Antibody recognition of a DUF3253 domain-containing protein

An arginine, next to a tryptophan on a short helix, marked the site where an antibody Fv met this DUF3253 domain-containing protein from Actinomycetes. All structures and binding effects described here came from computation, not measurement.

Target sequence: MPSGAAPEARWCSGACRRAKLTSLDRELESRLRERLATLSASVTLCPSEIARQVGSDGDGHGDWRELMEPTRRAARRLVAEGVAEITQRGAVVDPSTARGPIRIRPAR

Starting antibody: VH: DVQLVESGGGLVQPGGSRKLSCAASGFTFSTHDMHWVRQAPEKGLEWVAYIYFNGKKQYYADTVKGRFTISRDNPKNTLFLQMTSLRSEDTAMYYCARDYFFEDSWLTYLDVWGAGTTVTVSS VL: DIQLTQSPASLAVSLGQRVTISCRASESLTRYGIEDLQWYQQKPGQPPKLLIYAGSNLQSGVPARFSGSGSGTDFSLNIHPVEEDDIAMYFCQQYRSGVVTFGGGTKLEIK

Modelled complex:
């Protein structure tokens, strides 16, 4: 069974999407961006690496498992910016249609 | 081979204290959240507590909050349960259990269990 | 907290028959499209062992005669055909918001 792939929620425009971001959404995105900047081009990371770090450090964030989907959303935003790629089984995938576990790496 | 080995059980008087240990081997201990689960004689399973992989957050069942403390020493691959103000209803087999971790899973399931150590609270 | 209610509490069946064990949750266990419900087997004198995760997925090494089904609040563990090695307690388990809950257990015996 694929992981709870969020059906592509109909996201509003880029400016609209950013206006709806919570401070937690921005922190997840910032941490992910920072981490990707330290990786060599072909190294991938799992969303759980970011979710676990932020969940451990933040007061009131809840359990890190609750941050998994927000982190996957942050990764999709970074793909839209050209900063990241999302892969499955080693291949770059279209974030809007990907189902199941993903990996994240810096864009080339 | 993945193994979890509990120790530190035994007989203790009501109101007393006891610290349990769980030695982990065969996997990267510091990447897994870890749990304690107990089972009173001829009863079901009762979750007690879990601790984050890095030791920074802990969660407890209401029945033990304020009396039990879960902790871990990652360099020594060891999980602990400090129990205080023990009551007769704390008499149980105490199991150490490993939380699953792989890729971008957010499920909580306990894929490896130790054989347990018995705590008996009796006057 | 989410309550898990297992039924029956115990049962005895003949070798080769089908067993169905029910687990009902007080709230839906569907999370991000996944059924967050696990099944464990505990043979006499042994620790629990994971059988099924996420409602219906067999853990590595578990015989195909075990299966899980259900969604939302109603879940079942099926064993067919029942073998003598299946004498055990069976528990369902969920997790929500930092709290793990087990069902009350079902004891399986062979007539």
């Amino acid at each position: 069974m694929p992981s709870g792939a969020a059906p592509e929620a109909r996201w509003c425009s880029g400016a609209c999407r950013r206006a709806k971001l919570t401070s937690l959404d921005r922190e997840l995105e910032s941490r992910l961006r920072e981490r990707l900047a330290t990786l060599s081009a072909s190294v991938t990371l799992c969303p759980s690496e970011i979710a676990r770090q932020v969940g451990s450090d933040g007061d009131g964030h809840g359990d890190w498992r609750e941050l998994m989907e927000p982190t996957r959303r942050a990764a999709r935003r970074l793909v839209a910016e050209g900063v990241a790629e999302i892969t499955q089984r080693g291949a770059v995938v279209d974030p809007s249609t990907a189902r199941g576990p993903i990996r994240i790496r810096p864009a080339r | 081979d993945v193994q979890l080995v509990e120790s530190g059980g035994g007989l203790v008087q009501p109101g007393g204290s006891r610290k349990l240990s769980c030695a982990a081997s065969g996997f990267t201990f510091s990447t897994h959240d870890m749990h304690w689960v107990r089972q009173a004689p001829e009863k079901g399973l009762e979750w007690v507590a879990y601790i984050y992989f890095n030791g920074k957050k802990q969660y407890y069942a209401d029945t033990v909050k304020g009396r039990f403390t879960i902790s871990r020493d990652n360099p020594k691959n060891t999980l602990f349960l400090q129990m205080t103000s023990l009551r007769s209803e704390d008499t149980a087999m105490y199991y150490c259990a490993r939380d699953y971790f792989f890729e971008d899973s957010w499920l909580t399931y306990l894929d490896v269990w130790g054989a347990g150590t018995t705590v008996t609270v009796s006057s | 907290d989410i309550q898990l209610t297992q039924s029956p509490a115990s049962l005895a069946v003949s070798l080769g028959q089908r067993v169905t064990i029910s687990c009902r949750a007080s709230e839906s266990l569907t999370r991000y499209g996944i059924e967050d419900l696990q099944w464990y087997q505990q043979k006499p004198g042994q620790p629990p062992k994971l059988l099924i995760y996420a409602g219906s997925n067999l853990q590595s090494g578990v015989p195909a005669r075990f299966s899980g089904s259900g969604s939302g609040t109603d879940f079942s563990l099926n064993i067919h055909p029942v073998e003598e090695d299946d004498i055990a307690m069976y528990f369902c388990q969920q997790y929500r918001s930092g709290v793990v809950t087990f069902g009350g257990g079902t004891k399986l015996e062979i007539k």

Antibody residues carry H: or L: for the heavy or light chain and are numbered sequentially along each chain; target residues have no prefix. Each step was made on the current lead, initially the starting antibody, and compared with it.

Step 1. The changes were H:D33N, H:W106M and H:T108H. H:D33 had formed salt bridges with R52 and R65 and a hydrogen bond with W64, H:W106 had rested against R65 and M68, and H:T108 had hydrogen-bonded to R65. Together they were predicted to disfavor binding strongly and were dropped. The variant could not be placed reliably on the target, perhaps because every change disturbed a partner of R65.

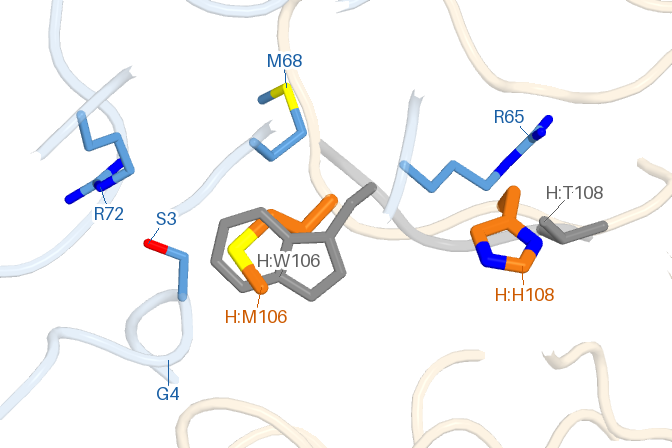
H:W106M and H:T108H, overlaid on the earlier pose near R65, M68 and R72, with old side chains gray, new ones orange and target residues blue. In every panel, a dashed line is a polar contact in that particular model; the text counts only contacts that most of the models share.

Step 2. H:F53W altered a ring lying against R52, while H:S105N and L:S97N replaced serines that grazed W64 and M68, and E66, respectively. The antibody bearing them was predicted to stick better and became the current lead. H:W53 spanned R52 and S56, the L:N97 backbone hydrogen-bonded to E66, and H:N105 only brushed W64. The broader ring or the new bond may have helped.

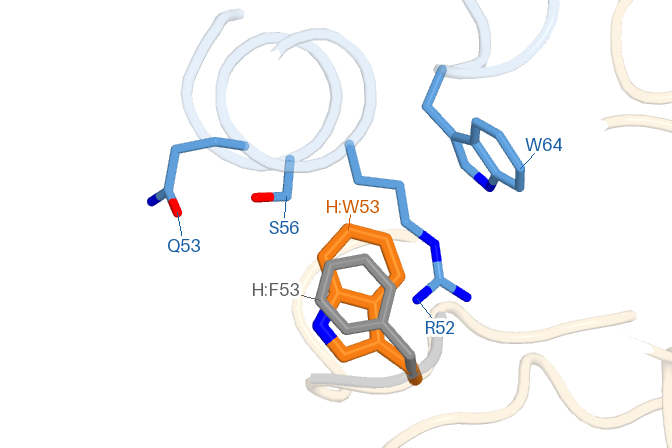
H:F53W with R52, Q53, S56 and W64.

Step 3. This step combined H:Y52H, H:D104V and L:Y95H. H:Y52 had lain against S56, D63 and W64, hydrogen-bonding to D63 and the W64 backbone. H:D104 had paired with R72 and contacted P101 and the I102 backbone; L:Y95 had touched R65 and bonded to D63. The predicted outcome was a steep decline, and the lead stood. H:H95's counterpart bonds were not all lost: L:H95 still bonded to D63. However, H:H52 traded its hydrogen bonds for one to S56, and H:V104 could not pair with R72, both plausible costs.

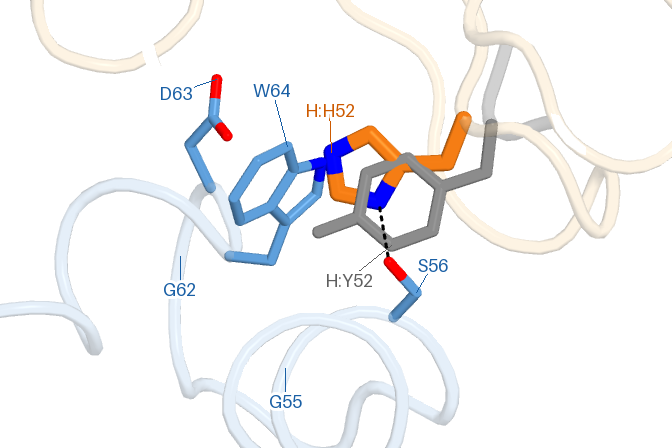
H:Y52H with S56, D63 and W64.

Step 4. H:Y52D changed the same tyrosine, H:W53F shrank the ring against R52 and S56, and H:W106P replaced a residue touching W64, R65 and M68. Predicted affinity was far lower, and the variant was discarded. H:D52 only hydrogen-bonded to S56, while H:P106 kept M68 contact and a backbone bond to R65. H:F53 retained its partners, so the lost aromatic surface at H:52 and H:106 seemed likelier to blame.

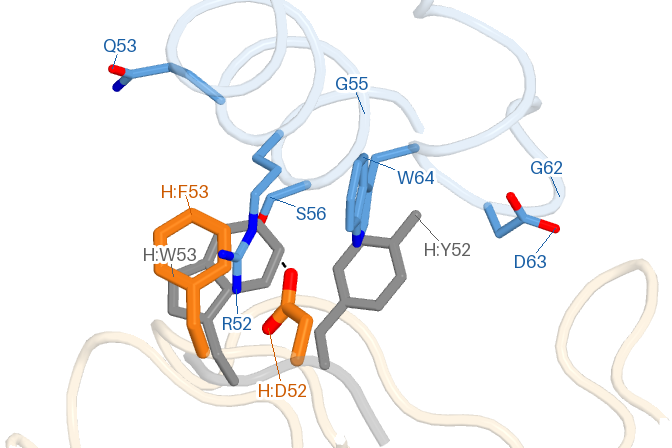
H:Y52D and H:W53F with R52, S56, D63 and W64.

Step 5. H:D33I replaced the partner of R52, W64 and R65, H:Y59R a tyrosine against D63, and L:Y32L a tyrosine against E69. The set was computed to be very unfavorable for binding and was rejected. H:R59 gained a salt bridge with D63, and L:L32 reached M68, R72 and G100 as well as E69. These gains probably could not offset the salt bridges lost with the nonpolar H:I33.

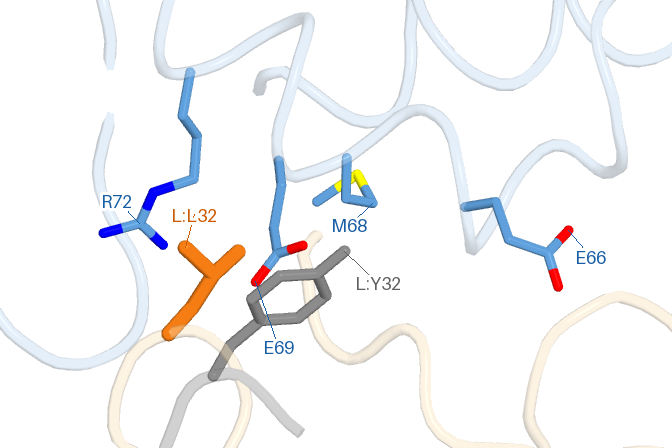
L:Y32L with M68, E69 and R72.

Step 6. H:T108S trimmed a residue hydrogen-bonded to R65, and L:Y95F removed the hydroxyl from a ring that bonded to D63 and touched R65. The pair was predicted to favor binding and entered the current lead. Both new residues lay against R65, which gained a hydrogen bond from H:Y50, while L:N97 bonded to the D63 backbone. Slimmer side chains may have let their neighbors settle closer.

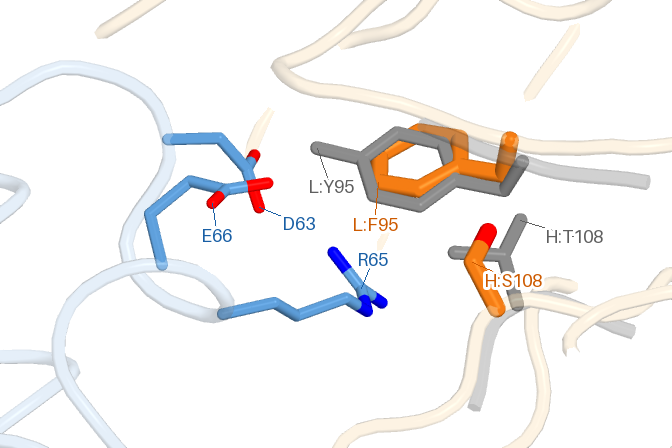
L:Y95F and H:T108S with D63, R65 and E66.

Step 7. The changes were H:N54D, H:Y100K and L:I34L. H:N54 had hydrogen-bonded to S56, H:Y100 had skimmed R65, and L:I34 had no lasting contact. The variant was expected to stick about as well as the current lead, which was retained. H:D54 preserved the bond, presumably because a serine hydroxyl can donate to either amide or carboxylate. Neither other position engaged the target.

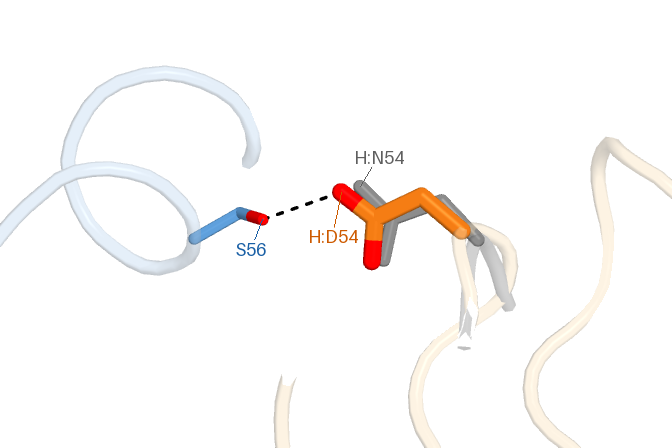
H:N54D with S56.

Step 8. H:Y50S, H:D99I and L:G98R came together. H:Y50 had hydrogen-bonded to D63 and R65, H:D99 had formed a salt bridge with R65, and L:G98 had lightly touched D63. The modelled outcome was a large decline, so none was kept. No dependable binding arrangement emerged. Removing another acidic partner of R65 was a plausible cause, although the lost ring or added bulk could also have mattered.

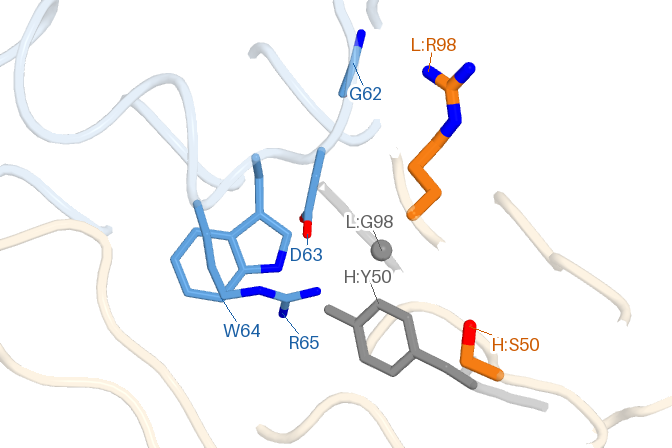
H:Y50S and L:G98R with D63, W64 and R65.

Step 9. L:I34L and L:V99R altered positions without persistent target contacts. Predicted affinity was essentially the same, and the lead was unchanged. Neither new side chain engaged the target, which probably explained the tolerance.

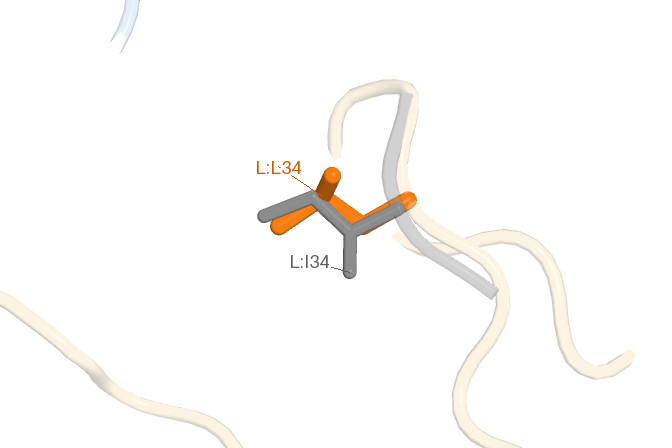
L:I34L, with no target residue close enough to be drawn.

Step 10. H:K57I replaced a lysine hydrogen-bonded to the backbones of G55, G58 and G62, and L:Y32F altered the ring against E69. The pair was predicted to be strongly unfavorable and was dropped. L:F32 kept its contact, but H:I57 merely leaned on S56, and H:Y50 and H:Y59 lost their bonds to D63. The glycine-rich stretch probably needed the lysine's amine, which can donate to exposed backbone carbonyls.

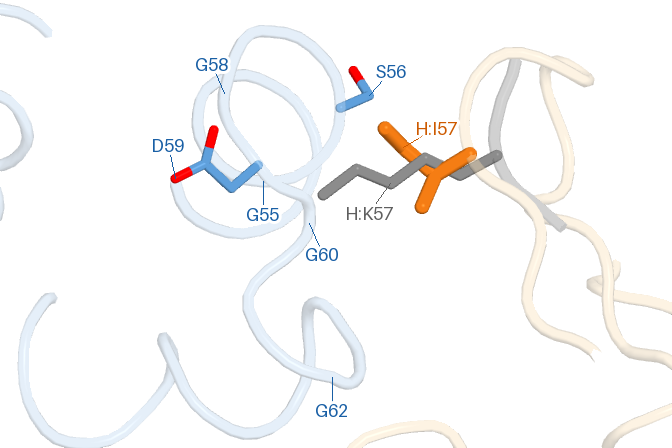
H:K57I with G55, S56, G58 and G62.

Step 11. H:W53F, L:R31K and L:Y32N changed residues that touched, respectively, R52, S56 and W64; E66, through a salt bridge; and E69. They were predicted to disfavor binding and were not adopted. L:K31 kept the salt bridge, but H:F53 touched only R52 and L:N32 lost hold of E69. Either loss of surface could have contributed.

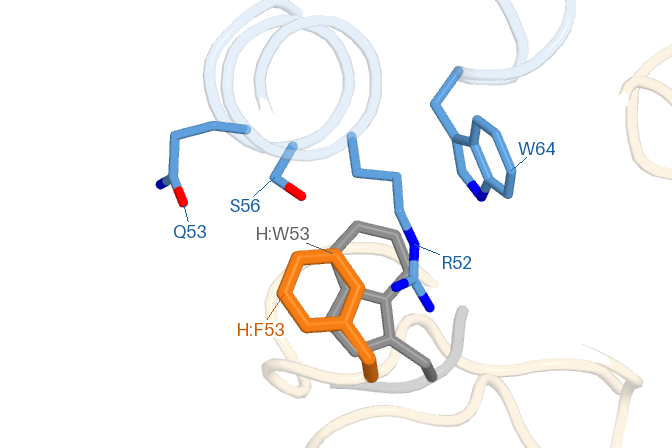
H:W53F with R52, S56 and W64.

Step 12. H:W53F recurred, now with H:S108I at the serine against R65. This antibody was predicted to stick about as well as the current lead, which stayed. H:F53 again touched only R52, and H:I108 remained against R65, though some neighboring hydrogen bonds disappeared. Tolerance of the smaller ring pointed toward the light chain, especially L:Y32N, as the cause in step 11.

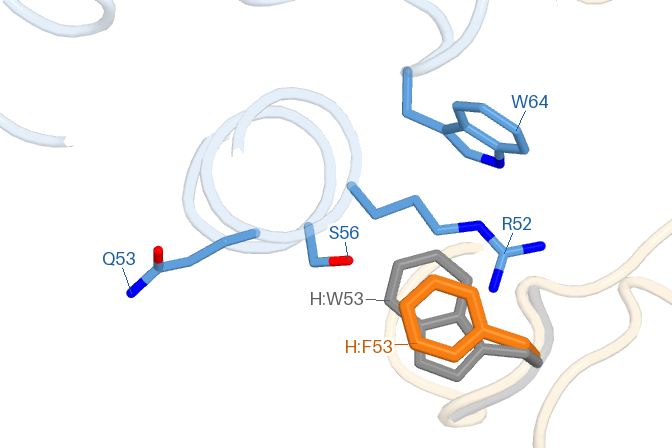
H:W53F with R52, Q53, S56 and W64.

Step 13. The changes were H:T31D, at a residue whose backbone bonded to R52, and H:F102D and L:V99R, at positions lacking stable contacts. The predicted outcome was an improvement, and all joined the current lead. H:D31 kept the backbone bond, the other two stayed unengaged, and H:F101 shifted from R52 to M68. Direct contacts did not explain the gain. Since L:V99R had appeared neutral in step 9, the added acids may have helped by complementing the site's arginines.

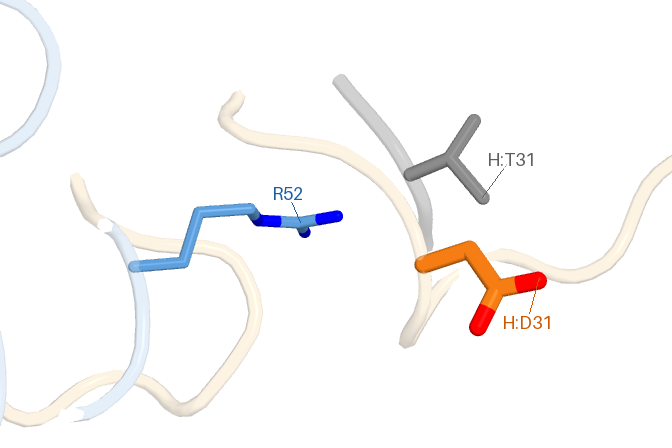
H:T31D with R52.

Step 14. H:S108I replaced a serine now hydrogen-bonded to R65, and L:F95Y restored the hydroxyl on the ring against R65. Computed affinity was lower, and the lead stood. H:I108 touched W64 and R65 without the hydrogen bond, and L:Y95 gained no polar partner. Because isoleucine had been tolerated in step 12, the unpaired hydroxyl was a suspect, although the newer lead may also have relied more on its serine.

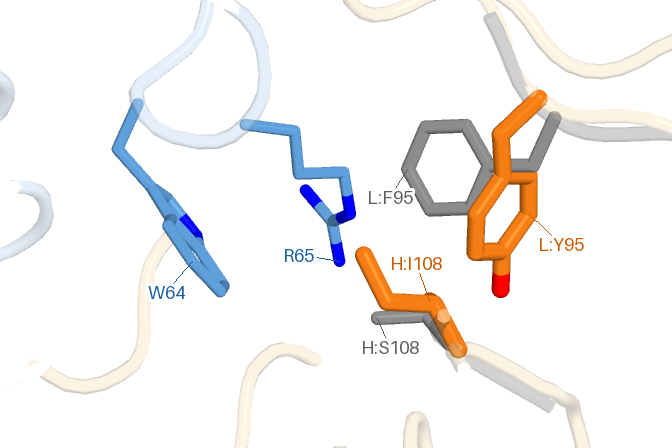
H:S108I and L:F95Y with W64 and R65.

Step 15. H:H32D, H:N54D and L:N97K altered residues that, respectively, grazed R52, hydrogen-bonded to S56 and bonded through the backbone to E66. The set was predicted to be neutral for binding and was not kept. All these contacts persisted, and the new charges formed no salt bridges, which likely explained the small effect.

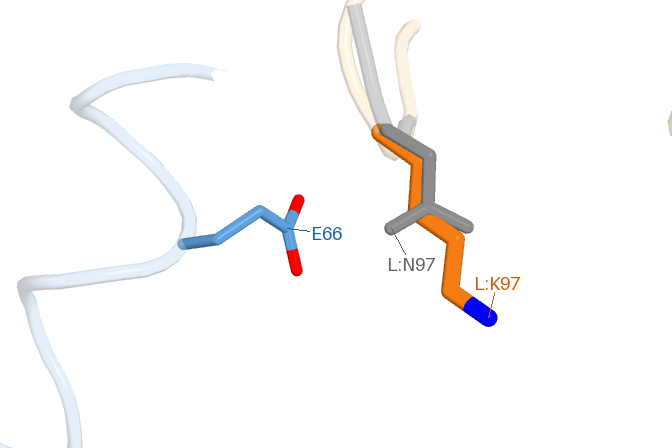
L:N97K with E66.

Step 16. H:Y50H replaced a tyrosine hydrogen-bonded to D63, and H:N105I an asparagine barely reaching P101. Their predicted influence on binding was neutral, leaving the lead in place. Both new residues made only glancing contacts, but H:Y52 picked up a hydrogen bond to D63, possibly compensating.

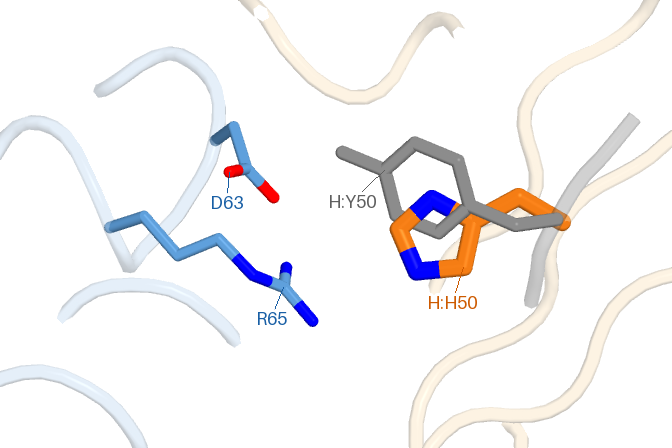
H:Y50H with D63 and R65.

The best design was the lead from step 13, carrying H:T31D, H:F53W, H:F102D, H:S105N, H:T108S, L:Y95F, L:S97N and L:V99R. It was predicted to bind far better than the starting antibody, with a confidently modelled interface.

Final antibody: VH: DVQLVESGGGLVQPGGSRKLSCAASGFTFSDHDMHWVRQAPEKGLEWVAYIYWNGKKQYYADTVKGRFTISRDNPKNTLFLQMTSLRSEDTAMYYCARDYFDEDNWLSYLDVWGAGTTVTVSS VL: DIQLTQSPASLAVSLGQRVTISCRASESLTRYGIEDLQWYQQKPGQPPKLLIYAGSNLQSGVPARFSGSGSGTDFSLNIHPVEEDDIAMYFCQQFRNGRVTFGGGTKLEIK

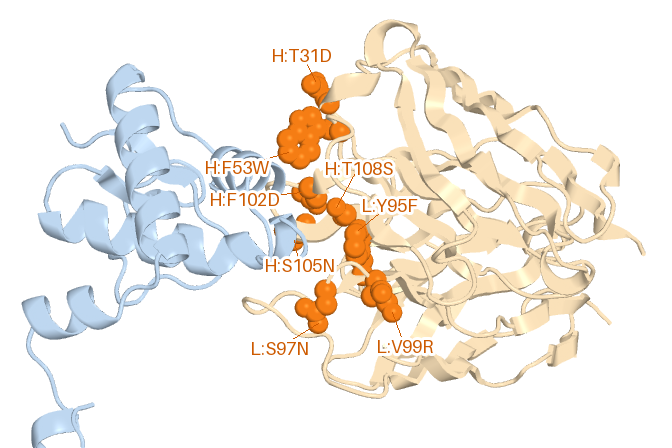
The whole final complex, with the target pale blue, the antibody pale orange and side chains differing from the start as orange spheres.

Because changes always came in groups, preferences at single positions remained inferences. Above all, the predictions favored surrounding R65 with acids at H:33 and H:99, supported by serine at H:108 and phenylalanine at L:95. They favored aromatic surface at H:52 against S56 and W64, at H:53 against R52, and at H:106, which finally lay among P47, M68, R72, P101 and I102. They also favored lysine at H:57 for the glycine-rich backbone, a basic residue at L:31 for E66, and tyrosine at L:32 against E69. Added acids at H:31 and H:102 accompanied a gain, while H:54, H:105, L:34, L:97 and L:99 appeared permissive. The changes to avoid were those recurring or prominent in the largest predicted declines: neutralizing the acids around R65, shrinking H:Y52 or H:W106, and putting a nonpolar side chain at H:57.